Reading a nanobody interface one edit at a time

The target is a PepSY domain-containing protein from Sulfolobaceae.

Target sequence: MDEEIKSITISTLKKLIGDFDINTLEIKFYQSFKDRYDIYGKFQNKDGVYEFAISVDKKGNIKRDHVNLITPRKVIDEIDKKVHSE

Starting nanobody, numbered sequentially rather than by an antibody scheme: QVQLQESGGGLVQPGSSLRLSCAASGFTSSIASMHWVRQAPGKGPEWVSSIILSSGYTNYATSVKGRFSISRDNPSKTLYLQMNSLRPEDSAVYYCAASKSFLGRYFGDYIDYRGQGTQVTVSS

A model of the two together, with the target as the first chain:
């Protein structure tokens, strides 16, 4: 994974949603265009698992962003409860 | 340039199945994703499904998940949408779309090519 892409992703996500668990960051896909990076992945925070799609120019300006909670913490806790009860 | 032509639409009863096809010509290696987008009268475009060409990764709108299946025949460059258990709210013009970006699903201005559409009408 390109360290520039990782650094830009972390910086951008902090701007968009604040602190998150950096150890959970998973960059699934990225593309480098002449003028920008397009990046898709997932991360977690206290609310649960999020997906993100961001488009960031080479200077770090956010051109497009989409950040959605896809697995609420309540659902994660229910899955963990089932696993431990078996 | 890339040209996309949809086919397979029609008038069907609720609960029916249809398979849409999207023939592609002039394909370039720069296309990263393909999509189905639908538009009902008086409404804005609604994303339905996407496939990432390099990985085969697929995704679906919640309203169609479990009922619709996107696929692509890589040699012929033909995109398909299998639509099962059709409902009246699925009635729309269905467009095939292609993007040079993985993010064409999320940002409509990243759609580089779109076909002319095929009408699907689900009515009793």
């Amino acid at each position: 994974m390109d360290e520039e892409i990782k650094s830009i992703t972390i910086s951008t996500l902090k701007k968009l949603i604040g602190d998150f668990d950096i150890n959970t960051l998973e960059i699934k896909f990225y593309q480098s265009f002449k003028d920008r990076y397009d990046i898709y992945g997932k991360f977690q925070n206290k609310d649960g698992v999020y997906e993100f799609a961001i488009s960031v120019d080479k200077k770090g300006n956010i051109k497009r962003d989409h950040v959605n909670l896809i697995t609420p913490r309540k659902v994660i806790d229910e899955i963990d409860k089932k696993v431990h009860s078996e | 340039q890339v040209q996309l032509q949809e086919s397979g639409g029609g008038l069907v009863q609720p609960g029916s199945s249809l398979r849409l096809s999207c023939a592609a010509s002039g394909f370039t290696s720069s296309i990263a994703s393909m999509h189905w987008v639908r538009q009902a009268p008086g409404k804005g475009p609604e994303w339905v499904s996407s496939i990432i060409l390099s990985s085969g990764y697929t995704n679906y709108a919640t309203s169609v998940k479990g009922r619709f299946s996107i696929s692509r025949d890589n040699p012929s460059k033909t995109l398909y949408l299998q639509m099962n258990s059709l409902r009246p709210e699925d009635s729309a013009v269905y467009y095939c779309a292609a993007s040079k970006s993985f993010l064409g699903r999320y940002f409509g201005d990243y759609i580089d090519y779109r076909g002319q559409g095929t009408q699907v009408t689900v009515s009793s």

All structures and binding outcomes here are computed predictions, and none has been measured.

Q: Tyr110, in the binder's CDR3 loop, rests against the target's Arg36, Ser55 and Arg64 and hydrogen-bonds to Ser55. Does Tyr110Phe leave predicted binding unchanged?

A: No, it falls sharply, and the starting design remains the incumbent, the best so far. Phenylalanine keeps the ring without the hydroxyl, but no reliable complex emerges, so contacts cannot explain the size of the loss.

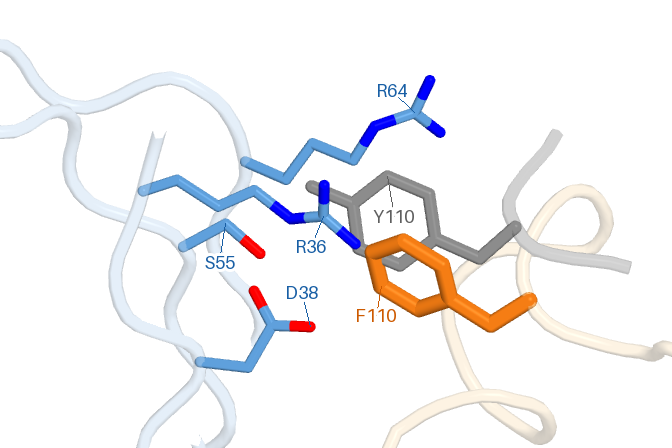
Tyr110Phe, with the old side chain gray, the new one orange and target residues Arg36, Asp38, Ser55 and Arg64 blue. Only one of the repeated predictions is pictured each time, with dashes for its possible hydrogen bonds; only those that persist from model to model count as bonds in the text.

Q: The binder's Arg105, also in CDR3, only grazes target Glu51. Is the Arg105Gly mutant predicted to be the better binder?

A: Yes, predicted better, and it becomes the incumbent. Glycine makes no lasting contact with the target. The gain may come from shedding a long, little-used side chain or from letting the loop bend more easily.

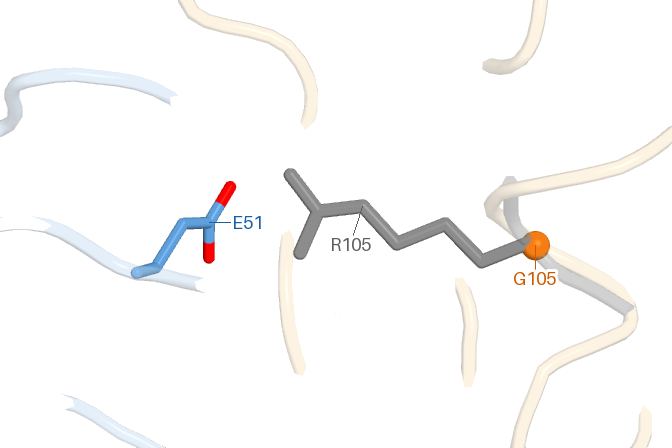
Arg105Gly beside target Glu51.

Q: Tyr106 in CDR3 lies against target Tyr40, Glu51, Ala53 and His66, with a hydrogen bond to Glu51. What would you expect from Tyr106Phe?

A: Expect much weaker binding. The ring still meets Tyr40, Ala53 and His66 but loses Glu51 entirely, which suggests that the bond from hydroxyl to carboxylate matters greatly.

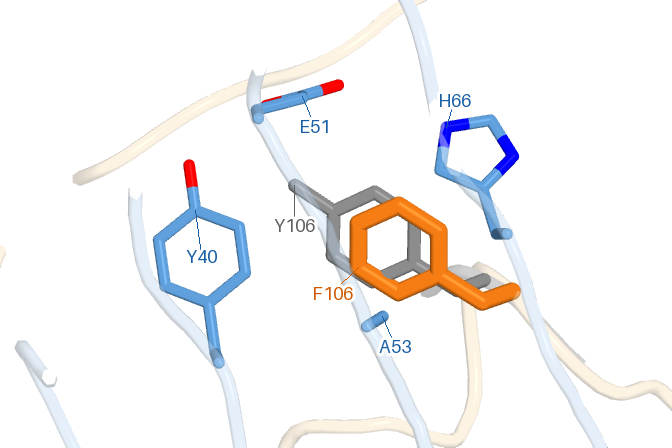
Tyr106Phe among target Tyr40, Glu51, Ala53 and His66.

Q: Tyr106Asp replaces the same tyrosine, the partner of target Glu51, with a short acid. Is predicted binding unchanged?

A: No, it drops steeply, and the binder cannot be placed with confidence. Aspartate lacks both ring and hydrogen-bond donor, and its charge probably repels Glu51.

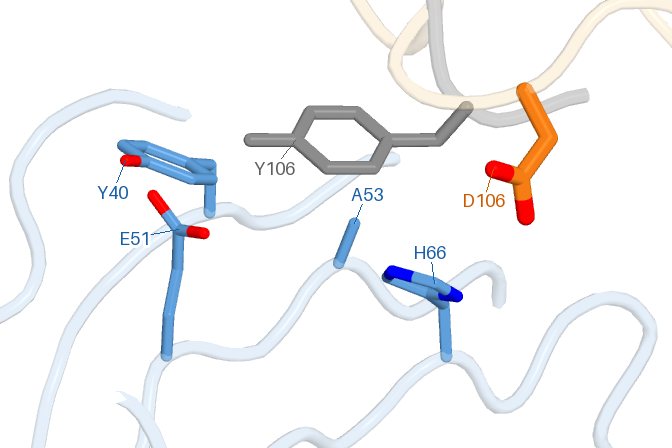
Tyr106Asp with target Tyr40, Glu51, Ala53 and His66.

Q: The binder's neighboring Phe107 sits on target Ala53, Arg64, Asp65 and His66. Is Phe107Trp predicted to bind better?

A: No, predicted far worse, with no dependable bound arrangement. The larger indole may not fit a space that accommodates a phenyl ring.

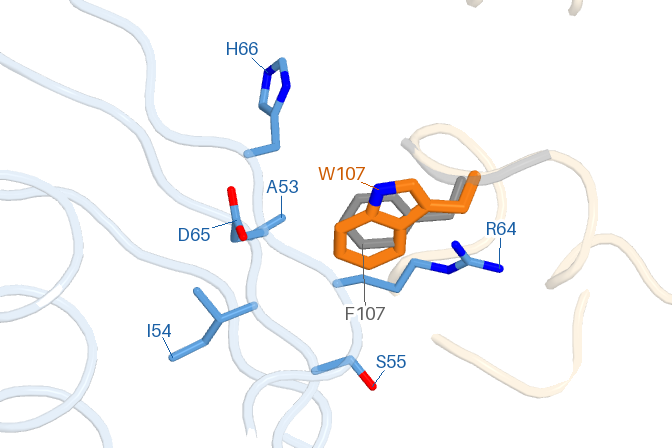
Phe107Trp near target Ala53, Arg64, Asp65 and His66.

Q: Tyr110Leu puts a branched, nonpolar side chain where tyrosine spans target Arg36, Ser55 and Arg64. What would you expect?

A: Expect roughly unchanged binding, so the incumbent stays. Leucine touches only Arg64, and binder Tyr57 also loses contact with target Phe29. The bond to Ser55 thus seems dispensable, and the contacts do not explain why leucine is tolerated when phenylalanine is not.

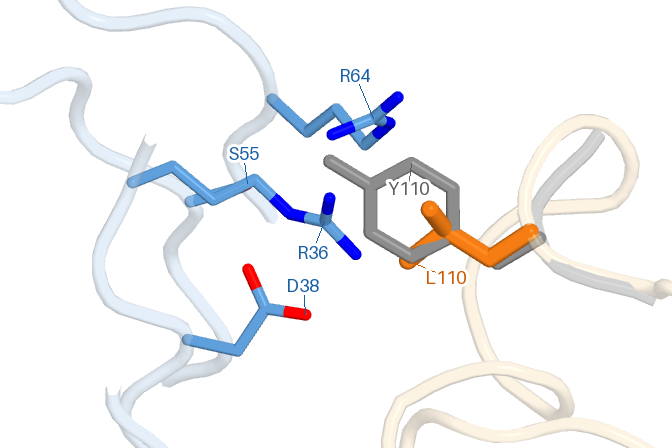
Tyr110Leu with target Arg36, Asp38, Ser55 and Arg64.

Q: Leu103 in CDR3 nestles against target Asp38 and Ala53. Does Leu103Tyr leave modelled binding as it is?

A: No, it goes down a long way, and no trustworthy complex is found. A long, rigid ring is probably too bulky this close to the target's strands.

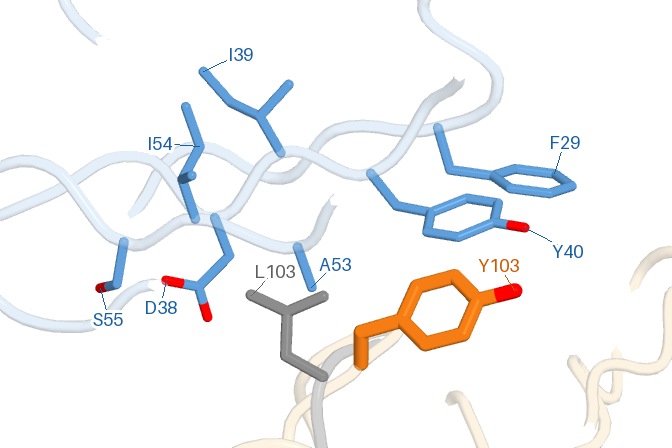
Leu103Tyr near target Phe29, Asp38, Tyr40 and Ala53.

Q: Asp109 in CDR3 forms a salt bridge with target Arg64. Is Asp109Asn predicted to be an improvement?

A: No, predicted worse. Asparagine still hydrogen-bonds to Arg64 but is neutral. Since the two side chains are similar in size, the missing charge is the likely cause.

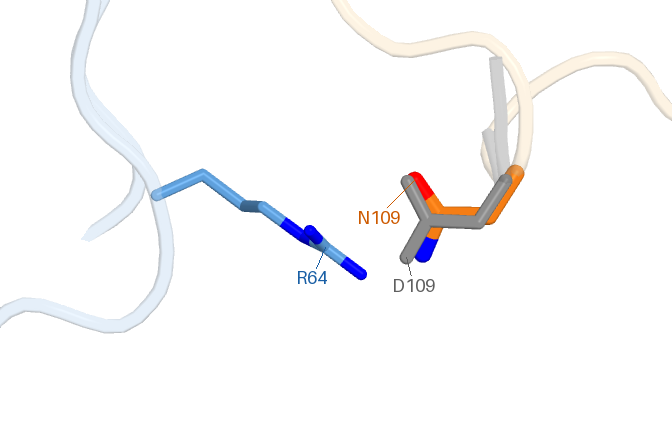
Asp109Asn facing target Arg64.

Q: Tyr110Asp places an acid where tyrosine meets target Arg36, Ser55 and Arg64. What should happen?

A: Expect far weaker binding. The mutant has no convincing placement on the target, despite the nearby arginines. Aspartate may be too short to pair well with them or to replace the lost packing.

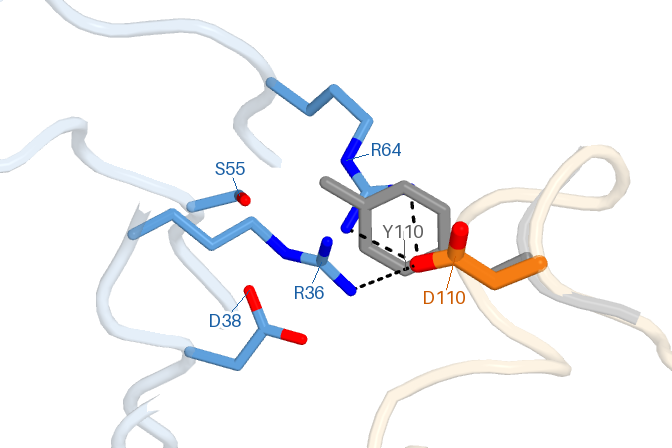
Tyr110Asp with target Arg36, Asp38, Ser55 and Arg64.

Q: Asp109Gly removes the binder side chain that pairs with target Arg64. Does predicted binding hold steady?

A: No, it falls heavily, and the bound structure becomes uncertain. Glycine has no side chain to offer Arg64 even a hydrogen bond, which may be why the loss is larger than with asparagine.

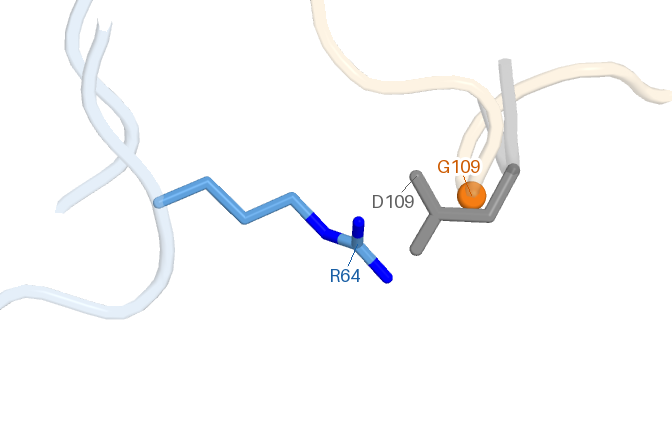
Asp109Gly beside target Arg64.

Q: Ser54, in the binder's CDR2 loop, has no consistent contact with the target. Is Ser54Gly predicted to bind better?

A: No, predicted comparable, and the edit is not kept. Glycine does not engage the target either, so this side chain seems to matter little.

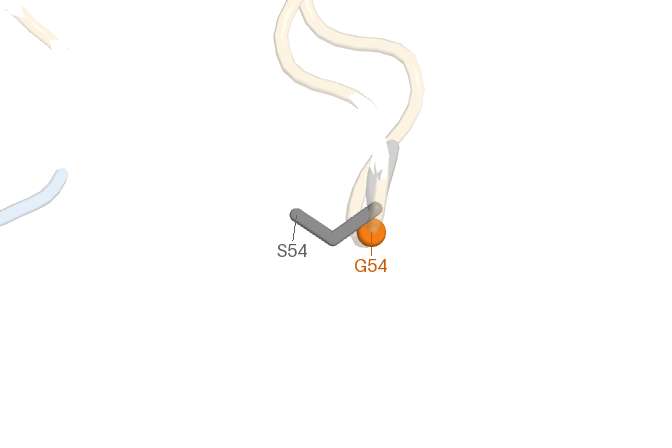
Ser54Gly, with no target residue near enough to draw.

Q: Asp109Phe trades the acid that bridges to target Arg64 for an aromatic ring. What would you expect?

A: Expect much weaker binding. Phenylalanine does lie against Arg64, but packing is apparently a poor substitute for charge pairing here.

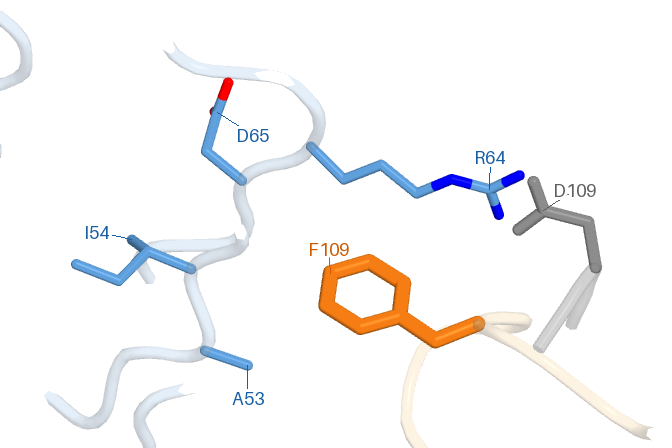
Asp109Phe near target Ala53, Ile54, Arg64 and Asp65, with the old binder laid onto the new pose.

Q: Tyr110Gly strips away the side chain that covers target Arg36, Ser55 and Arg64. Is computed binding unaffected?

A: No, it declines sharply, with no reliable complex to inspect. Although leucine can stand in for tyrosine, the position seems to need a side chain of some reach.

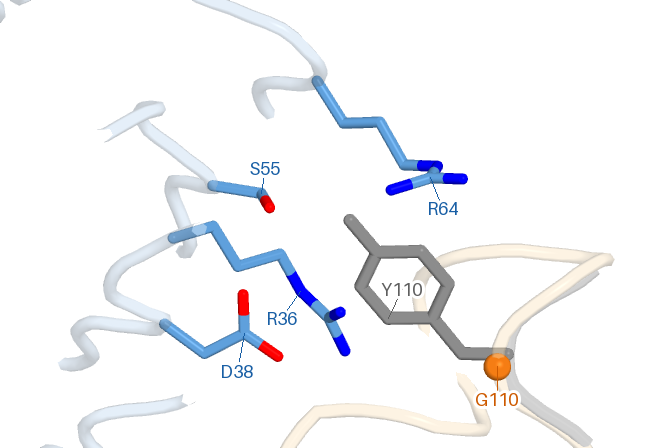
Tyr110Gly with target Arg36, Asp38, Ser55 and Arg64.

Q: Asn59 in CDR2 just brushes target Glu51. Is the Asn59Tyr mutant predicted to be the better binder?

A: Yes, predicted better, and the edit joins Arg105Gly in the incumbent. The new ring settles against target Phe29 and Tyr40, and binder Leu103 now reaches both as well. Binder Tyr106 stops packing against target Tyr40 and Glu51 while keeping its hydrogen bond, binder Phe107 leaves target His66, and the binder's framework Lys65 approaches the like-charged target Lys42. The enlarged hydrophobic cluster plausibly outweighs these costs.

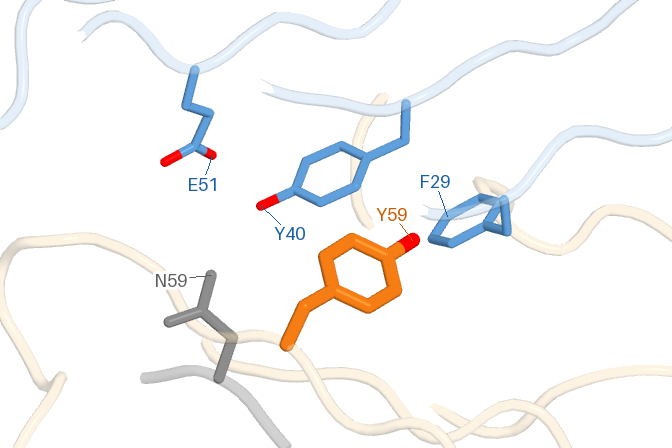
Asn59Tyr with target Phe29, Tyr40 and Glu51.

Q: Tyr59Leu offers target Phe29 and Tyr40 an aliphatic side chain in place of that ring. What would you expect?

A: Expect far weaker binding. Leucine touches the same residues, yet binder Leu103 loses target Tyr40 and binder Tyr106 loses its hydrogen bond to target Glu51. Tyrosine may therefore help to position its neighbors.

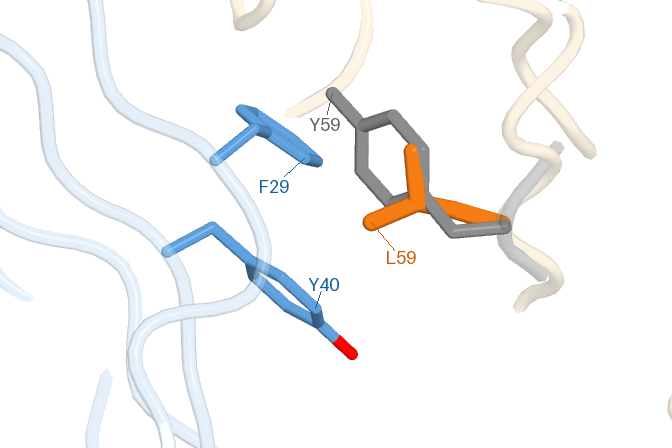
Tyr59Leu against target Phe29 and Tyr40.

Q: Asp109Glu lengthens the binder's salt-bridge partner for target Arg64 by one methylene. Does it leave predicted binding unchanged?

A: No, it goes up, and the incumbent takes on this edit too. Glutamate keeps the salt bridge and also packs along Arg64, though binder Phe107 loses a contact with target Ile54. The extra length probably lets the same charge meet arginine more comfortably.

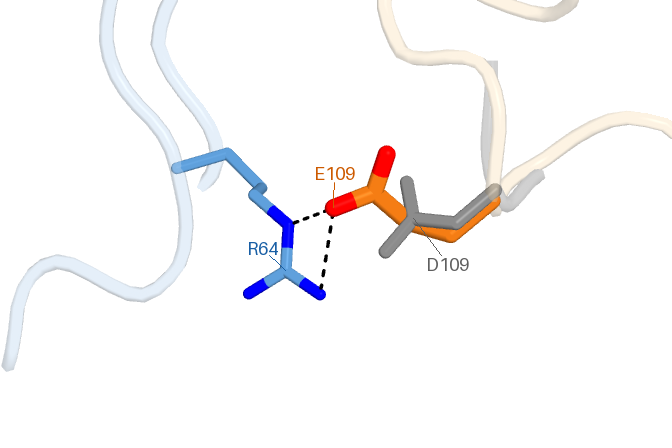
Asp109Glu facing target Arg64.

Q: Tyr110Glu brings glutamate to the spot where tyrosine contacts target Arg36, Ser55 and Arg64. Is it predicted to bind better?

A: No, predicted comparable, so tyrosine stays. Glutamate forms salt bridges with Arg36 and Arg64, but it sits near the negative target Asp38, and binder Glu109 no longer packs along Arg64. Gains and losses appear to cancel. Greater reach may explain the contrast with aspartate, although that was tried in an earlier incumbent.

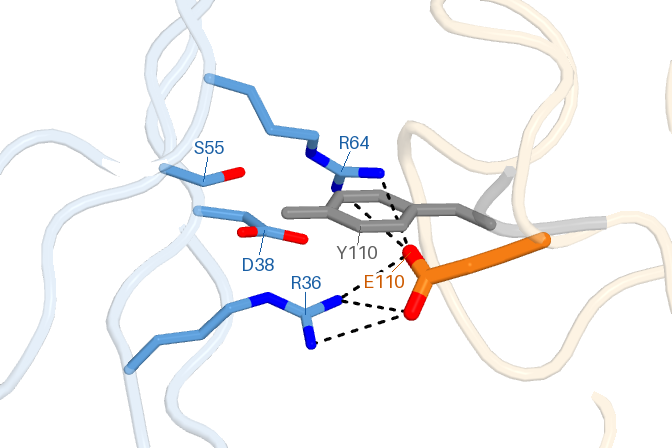
Tyr110Glu with target Arg36, Asp38, Ser55 and Arg64.

Q: With Glu109 now in the binder, Tyr59 still rests on target Phe29 and Tyr40. What would you expect from Tyr59Leu this time?

A: Expect much weaker binding again. Leucine keeps both contacts, while binder Tyr57 gains target Tyr40 and binder Phe107 regains target Ile54. As before, however, binder Leu103 parts from Tyr40 and binder Tyr106 loses its bond to target Glu51, which suggests these interactions are worth more than the new ones.

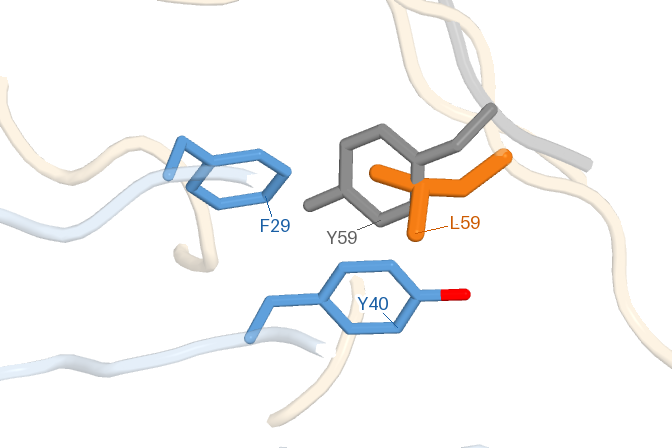
Tyr59Leu beside target Phe29 and Tyr40.

Q: Ser101 in CDR3 hydrogen-bonds to target Asp38. Is Ser101Gly predicted to be the better binder?

A: No, predicted worse. Glycine only skims target Gln31 and Phe33, and losing the hydroxyl's bond to Asp38 is the likely cost.

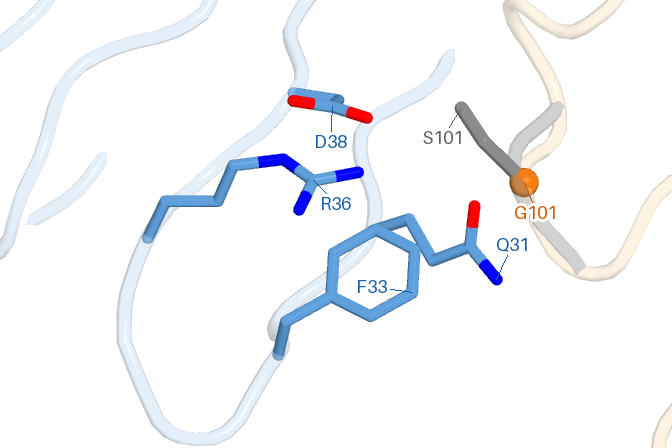
Ser101Gly near target Gln31, Phe33, Arg36 and Asp38.

The best design overall carries Arg105Gly, Asn59Tyr and Asp109Glu. Its interface is confidently modelled, and it is predicted to bind far better than the starting nanobody.

Final sequence: QVQLQESGGGLVQPGSSLRLSCAASGFTSSIASMHWVRQAPGKGPEWVSSIILSSGYTYYATSVKGRFSISRDNPSKTLYLQMNSLRPEDSAVYYCAASKSFLGGYFGEYIDYRGQGTQVTVSS

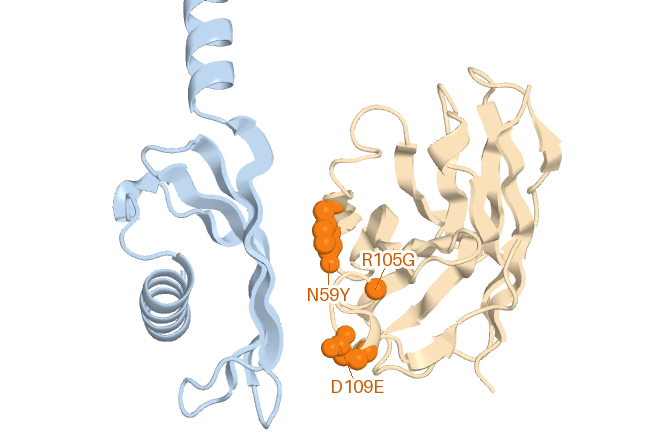
The final complex, with the target pale blue, the binder pale orange and the side chains that differ from the start as orange spheres.

The predictions favor a binder that covers the target's strands with closely fitted hydrophobic side chains. Binder Tyr59 and Leu103 share target Phe29 and Tyr40, while binder Phe107 covers target Ala53, Arg64 and Asp65. Binder Ile52, Tyr57 and Phe102 also meet target Phe29, and binder Lys100 and Phe102 make backbone hydrogen bonds to target Gln31, though no edit tests these positions.

Around that core, the predictions favor matched polar partners: serine at binder position 101 for target Asp38, tyrosine at 106 for target Glu51, and an acid at 109, preferably glutamate, for target Arg64. Glycine is preferred to arginine at binder position 105, and position 110 accepts tyrosine, leucine or glutamate. The binder changes to avoid are tyrosine at 103, tryptophan at 107, leucine at 59, loss of the hydroxyl at 101 or 106, loss of the charge at 109, and phenylalanine, aspartate or glycine at 110.